# Designing a minibinder against the bacterial toxin RelE2

The target was the toxin RelE2: MPIVWLPAAVQDIIHIRTYISDNDPVSARNVAQRIDQSVSNLAKMPNMGRPGRLLGTRELVVSGTPYLAVYRVQNSRVEILRVLHGRQPFPDNDTI

The starting binder was: SEEERRLERIVQNLTDFFRGNPGASEEQLEKARATVEKVLSTIPESSELYPNFQLRLLLVNDRIAAVRARQ

Predicted structure:
Amino acid sequence: MPIVWLPAAVQDIIHIRTYISDNDPVSARNVAQRIDQSVSNLAKMPNMGRPGRLLGTRELVVSGTPYLAVYRVQNSRVEILRVLHGRQPFPDNDTI
Amino acid sequence: SEEERRLERIVQNLTDFFRGNPGASEEQLEKARATVEKVLSTIPESSELYPNFQLRLLLVNDRIAAVRARQ
Repeated sequence: MPIVWLPAAVQDIIHIRTYISDNDPVSARNVAQRIDQSVSNLAKMPNMGRPGRLLGTRELVVSGTPYLAVYRVQNSRVEILRVLHGRQPFPDNDTI
Repeated sequence: SEEERRLERIVQNLTDFFRGNPGASEEQLEKARATVEKVLSTIPESSELYPNFQLRLLLVNDRIAAVRARQ
């Protein structure tokens, strides 16, 4: 099942890398790689994540990081919607 | 379309390569980067998959930097 990252999710990765990189560029690269590796497993195991806070979404906790990927399975694709800090509300202006 | 399916296959192959090859050589990583750079130079920024290739470029550059630092 192909994995497609929505623009907001790509921007989330960029922001995470920039935030960490100011003090620890090695950790910034490692976190981004770990997020990508965990998400790539959804291609074969799309139900690994828990049911998400938003209807129709799932959340994959990225082991070894404080981040989770918000995704949905739609049109025979895994769509990565966001990558958030685990206690952060969905960053849309009307996040629930 | 045939072009969108082709691009989807390229992105998926790159994703699978990185997942399956944590020890990829600098040469392998540079070939992957060249593939990503060629795609980014040939498709419009409005393409649905353009952000996905941007992400692949960012990640492969990070992998190359890590390999070079270990040498």

All structures and binding effects described here were computed, and none was measured.

## Helix 1 and the far end of helix 3

The first step was A65→V, in the binder's third helix, and the predicted verdict on binding was neutral. Alanine only grazed the target's R29, and valine did the same, so the extra bulk found little to do. The starting design remained the current lead.

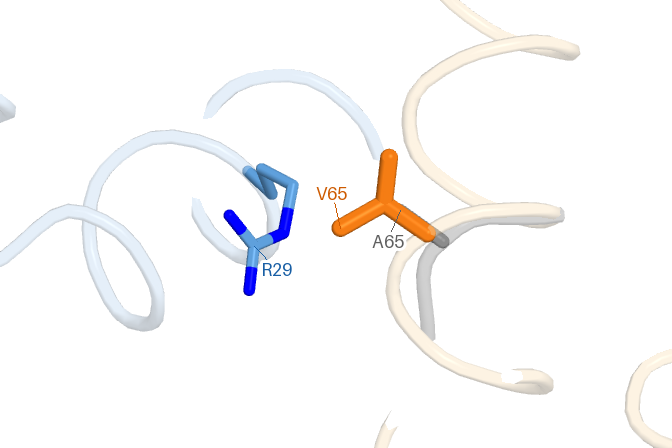
A65→V beside the target's R29, with the old side chain in gray, the new one in orange and target residues in blue. Throughout, dashed lines are the polar contacts of just the one model drawn; the text follows the consensus of the predictions, so the two can differ.

With F18→L, in helix 1, the binder appeared to hold the target more tightly in the model. Neither side chain kept up a contact with the target, but the interface shifted elsewhere. The binder's N52 gained a hydrogen bond to the backbone of target I3, its P51 settled against L6, and its E48 came near the similarly charged E79. Meanwhile, the binder's E8 lost its salt bridge to R77, and its Q12 and R19 lost hydrogen bonds to the backbone of I3 and S40, respectively. The smaller side chain may have changed how the binder's helices sat together, though this mixed exchange does not clearly explain the gain. This design became the current lead.

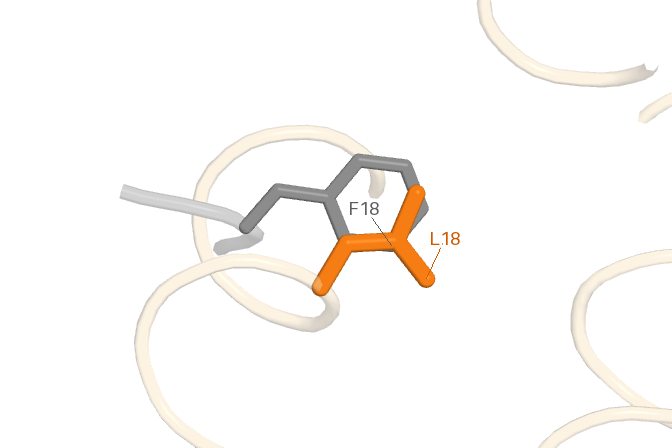
F18→L, with no target residue near enough to be drawn.

The next step combined R19→K with A65→V, and predicted binding improved. In helix 1, arginine had been hydrogen-bonded to the target's S40, whereas lysine reached both S40 and N41, neighboring polar residues on a target helix that suit a flexible hydrogen-bond donor. V65 again just brushed R29. Since valine had made little difference earlier, lysine was the likelier contributor, but it was never tested alone. Both mutations joined L18 in the current lead.

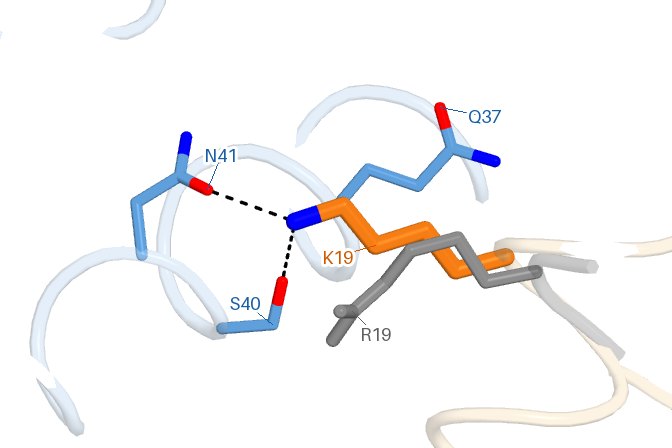
R19→K, with the target's Q37, S40 and N41.

## The loop before helix 3

For E48→P, in the loop leading into helix 3, the computed verdict was neutral. Glutamate had rested against the target's V4 and formed a salt bridge with R77, but it also lay near the negative E79. Proline gave up both the attraction and the repulsion and only skimmed V4 and W5. The two electrostatic effects may have roughly canceled. The current lead kept E48.

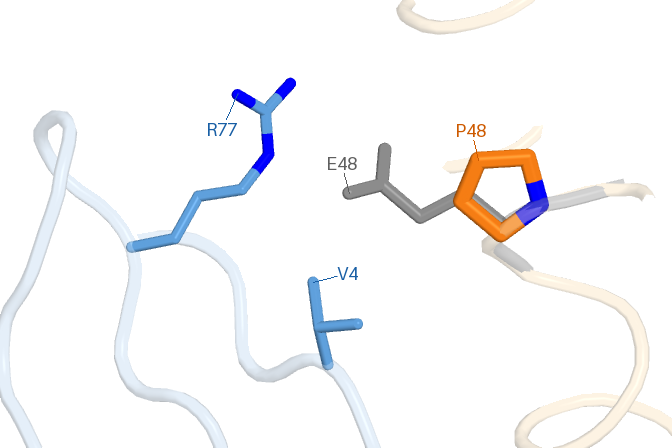
E48→P, with the target's V4 and R77.

## The face of helix 3 and its neighbors

With L55→W and R63→Q, both in helix 3, the binder was predicted to bind far less tightly. L55 had lain against the target's W5. Tryptophan kept that contact, extended to I13, A32 and D36, and hydrogen-bonded to D36, while glutamine at 63 lost arginine's faint touch on Q33. The added contacts evidently did not amount to a better fit. The large ring may have crowded the space between the two proteins, though R63→Q could have shared the blame. Neither mutation was kept.

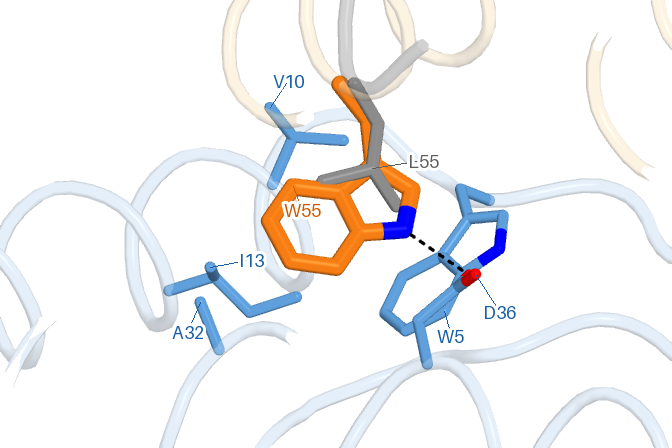
L55→W, with the target's W5, V10, I13, A32 and D36.

Modeled binding worsened with D62→A. The aspartate, further along helix 3, had formed a salt bridge with the target's R17 and leaned on R29. Alanine still met R29 but could not pair with R17. As this mutation came alone, it suggested that a negative charge between these arginines was valuable. D62 stayed.

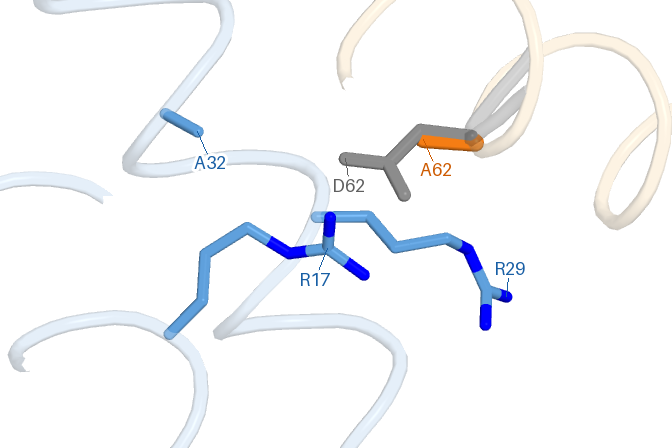
D62→A, with the target's R17, R29 and A32.

Taking Q12→K in helix 1 together with S41→A in helix 2, the predicted verdict was neutral. Neither binder position engaged the target consistently, before or after. Q12 had already lost its backbone hydrogen bond when L18 came in, so there was little left to disturb. The current lead was unchanged.

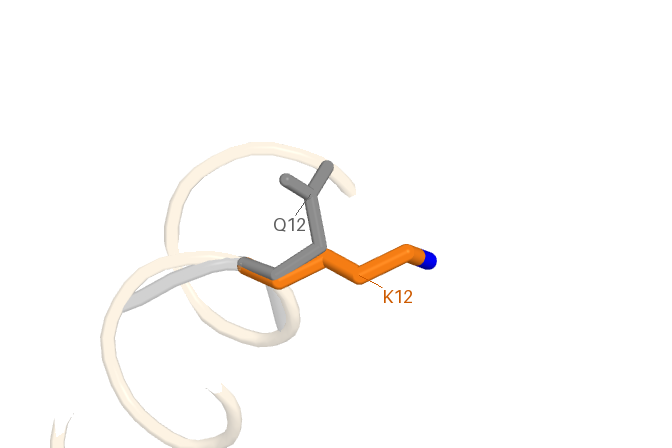
Q12→K, with no target residue within drawing distance.

With L55→G, the binder appeared to bind far more weakly in the prediction. The model could no longer place it on the target with confidence, so there were no new contacts to interpret. Glycine removed the side chain that had covered the target's W5, and it also tends to destabilize helices. Either effect could account for the loss, and leucine was retained.

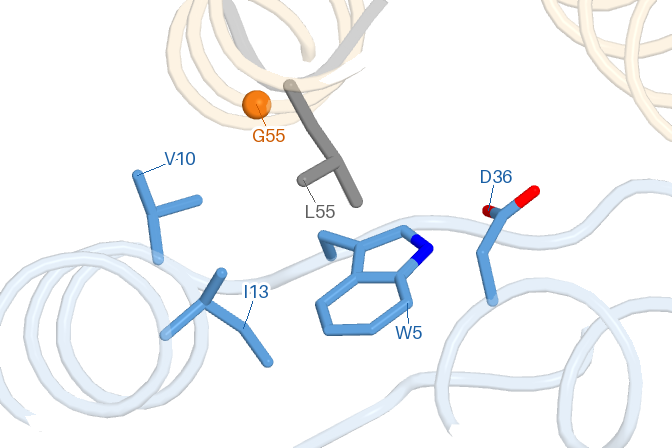
L55→G, with the target's W5, V10, I13 and D36.

Predicted binding fell steeply with N52→L and L58→E, both in helix 3. Here too, no reliable bound arrangement emerged. N52 had hydrogen-bonded to the backbone of the target's I3 and W5 while resting against W5, and L58 had lain along R17. A leucine side chain cannot satisfy the exposed backbone groups of a strand, which makes the loss of asparagine a plausible cause. However, the glutamate also put a charge where a hydrophobic contact had been, and the two effects could not be separated. Both were dropped.

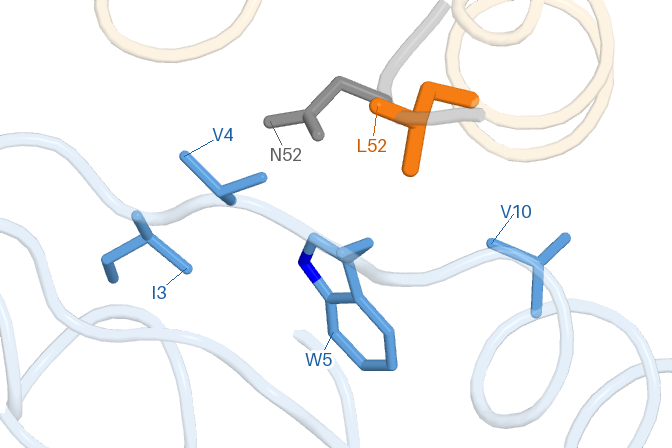
N52→L, with the target's I3, V4, W5 and V10.

For E48→M in the loop and A66→S in helix 3, the computed verdict was neutral. Methionine lay against the target's V4 and R77, replacing glutamate's mixed electrostatics with nonpolar contact. Serine turned a glancing contact with R29 into a hydrogen bond, and the binder's N52 also came to touch V4. None of this gave a net advantage, so the current lead stood. As with proline, the salt bridge from position 48 seemed dispensable.

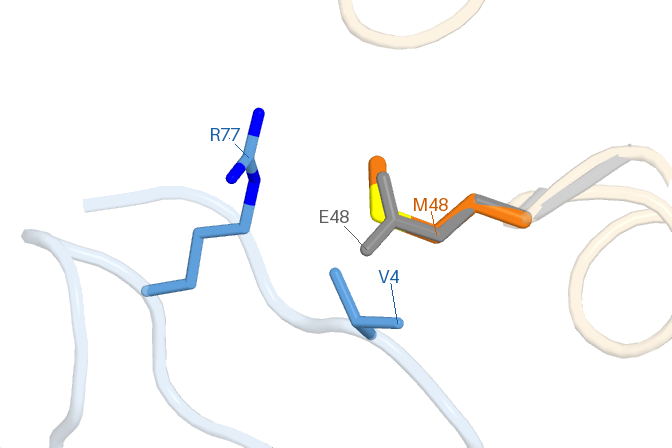
E48→M, with the target's V4 and R77.

With L49→Y and L55→Q, the binder was expected to hold the target less tightly. Tyrosine, near the start of helix 3, grazed the target's V4 just as leucine had. Glutamine stayed against W5 and added a hydrogen bond to D36, and the binder's P51 also met W5. But the binder's K19 lost its bond to S40, its E48 left V4, and its L59 left A32. A polar amide was probably a poor substitute for leucine beside the aromatic W5, although tyrosine's part was not isolated. The pair was discarded.

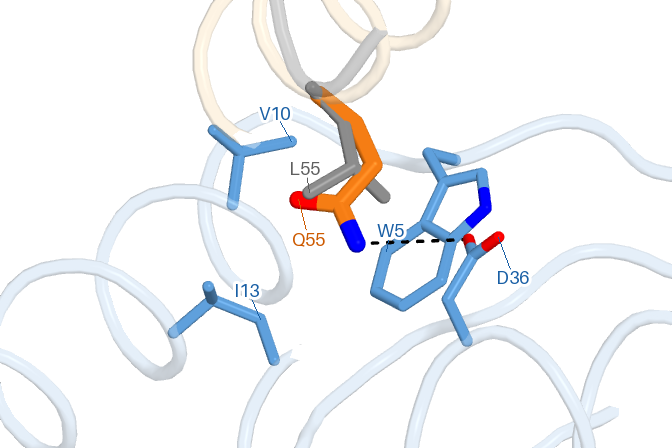
L55→Q, with the target's W5, V10, I13 and D36.

Computed binding worsened greatly with L55→E and L59→F. Glutamate still touched the target's W5 but brought a negative charge close to D36. One helical turn on, phenylalanine contacted Q33 and D36, where leucine had contacted A32 and D36. The binder's P51 reached W5, but helix 1 loosened, with E8 leaving target P2 and K19 losing both hydrogen bonds. Charge repulsion and added bulk could each have displaced the binder, and neither mutation was carried forward.

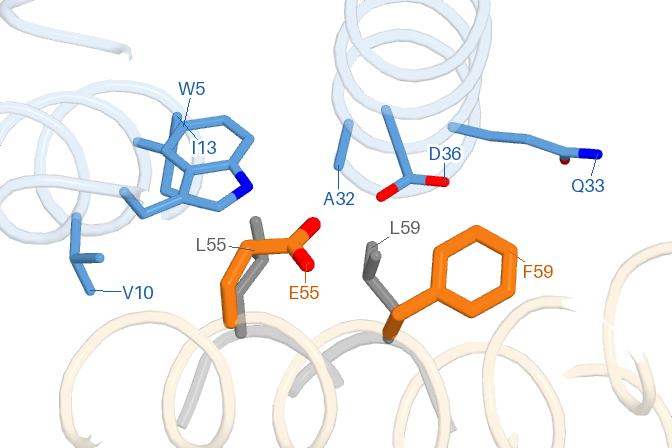
L55→E and L59→F, with the target's W5, V10, I13, A32, Q33 and D36.

For L55→N alone, the predicted verdict was unfavorable. The shorter, polar side chain made only light contact with the target's W5, V10, I13 and D36. Again the binder's P51 met W5, while its E8 lost P2 and its K19 lost S40 and N41. Alongside the other substitutions, this suggested that leucine had the size and hydrophobicity to seat helix 3, with consequences as far away as helix 1. L55 remained in the current lead.

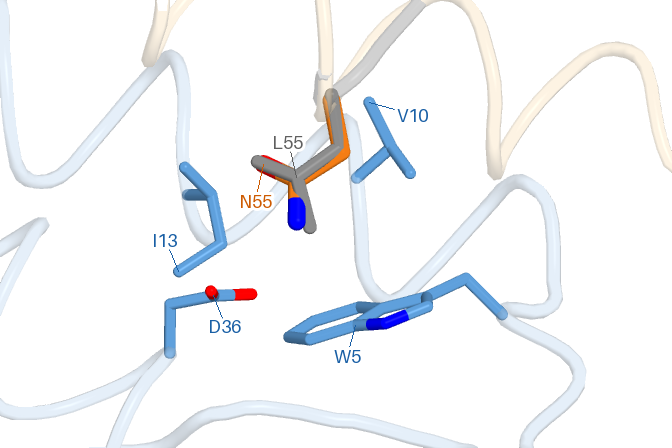
L55→N, with the target's W5, V10, I13 and D36.

With P51→Y and L58→I, both in helix 3, the binder appeared to bind about as tightly in the model. Tyrosine kept proline's contact with the target's P7 but lost L6, while isoleucine kept R17 and added I14. Elsewhere, the binder's N52 touched V4, its L59 made a backbone hydrogen bond to Q33, and its E48 was no longer near E79. Either both substitutions were tolerated or their effects offset each other. The current lead did not change.

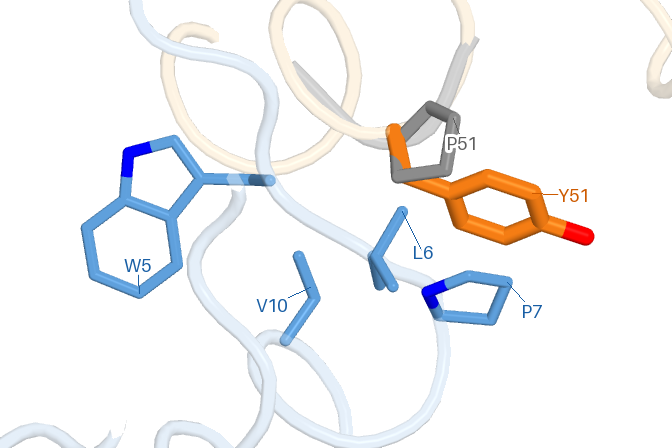
P51→Y, with the target's W5, L6, P7 and V10.

## Helix 2 and the flanking polar contacts

Predicted binding held with S41→A on its own. This binder position in helix 2 made no lasting contact with the target as either serine or alanine, in keeping with the earlier step that included it. Serine stayed.

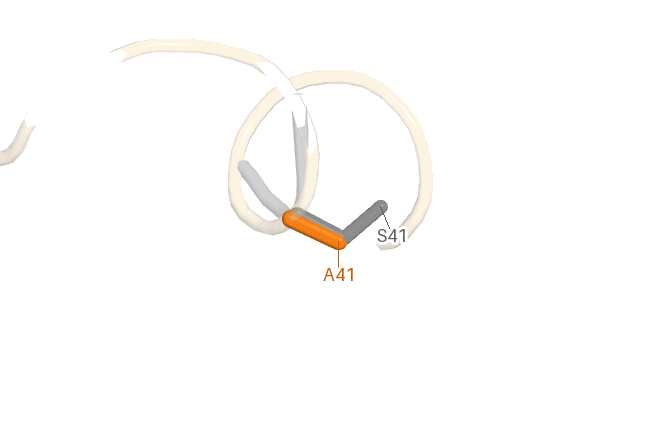
S41→A, with no target residue close enough to show.

For R56→N and V65→E, both in helix 3, the modeled verdict was unfavorable. Arginine had formed a salt bridge with the target's D36, and the shorter, neutral asparagine lost touch with the target. Glutamate at 65 made fuller contact with R29 than valine had, though without a salt bridge, and the binder's P51 picked up W5. The lost charge pair was the likelier cause, but neither mutation was tested separately. Both were set aside.

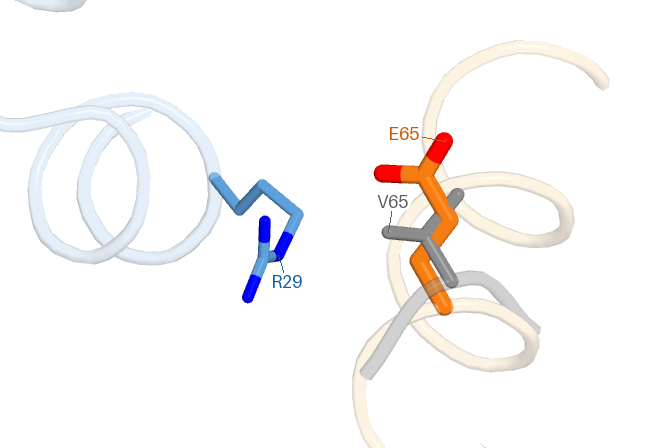
V65→E, with the target's R29.

With K19→T in helix 1 and L58→D in helix 3, the binder was predicted to bind far less tightly. Threonine touched the target's S40 but made neither of lysine's hydrogen bonds. Aspartate formed a salt bridge with R17, which the binder's D62 had already been pairing with, at the price of leucine's hydrophobic contact. The binder's E8 also left P2, and its E48 drew away from V4 and E79. The new salt bridge did not rescue the design, and either mutation could have driven the loss. Neither was kept.

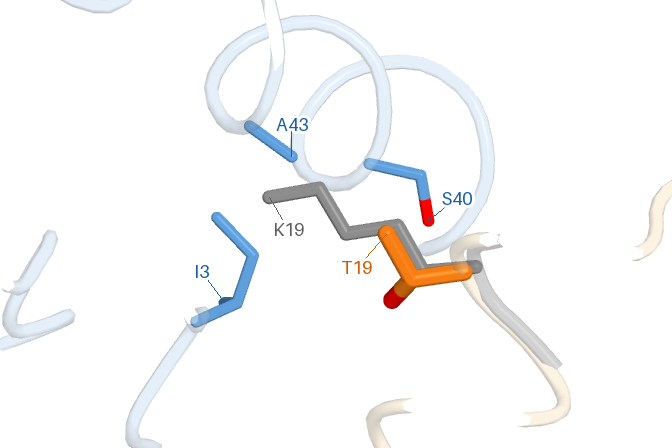
K19→T, with the old binder overlaid on the new pose and the target's I3, S40 and A43.

## The complex as a whole

The best design was the one from the third step, carrying F18→L, R19→K and A65→V. It was predicted to bind far better than the starting binder, with a confidently modeled interface.

Its sequence was: SEEERRLERIVQNLTDFLKGNPGASEEQLEKARATVEKVLSTIPESSELYPNFQLRLLLVNDRIVAVRARQ

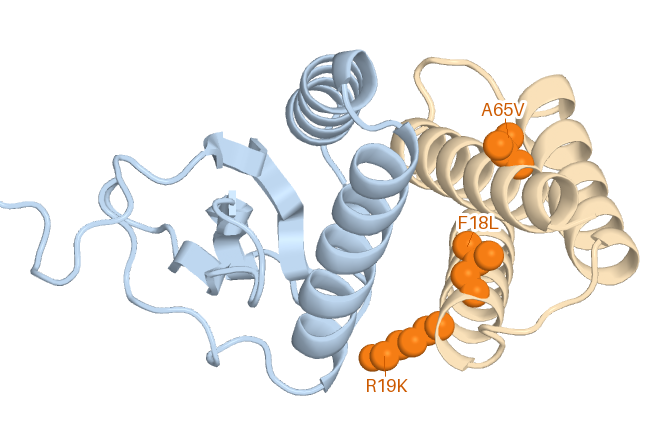
The whole final complex, with the target in pale blue, the binder in pale orange and the side chains that differ from the start as orange spheres.

## What RelE2 wants from a binder

The predictions favored an interface carried by helix 3. The clearest preference was for a medium-sized hydrophobic side chain, leucine, at binder position 55 against the target's W5. Glycine and asparagine each lowered predicted binding alone, as did tryptophan, glutamine and glutamate in combination with other mutations. An acidic residue at 62, paired with the target's R17, also had direct support.

On the evidence of paired mutations, the predictions favored asparagine at 52 for the backbone of target I3 and W5, arginine at 56 for D36, leucine at 59 against A32 and D36, and leucine or isoleucine at 58 along R17. Both designs with an acid at 58 fared very poorly. In helix 1, the preferred residues were lysine at 19, reaching the target's S40 and N41, and leucine at 18, which seemed to act indirectly. Binder positions 12, 41, 48, 51, 65 and 66 tolerated at least some change.

Above all, the predictions argued against trading the hydrophobic contacts of helix 3 for polar ones, even when the trade offered a new hydrogen bond or salt bridge.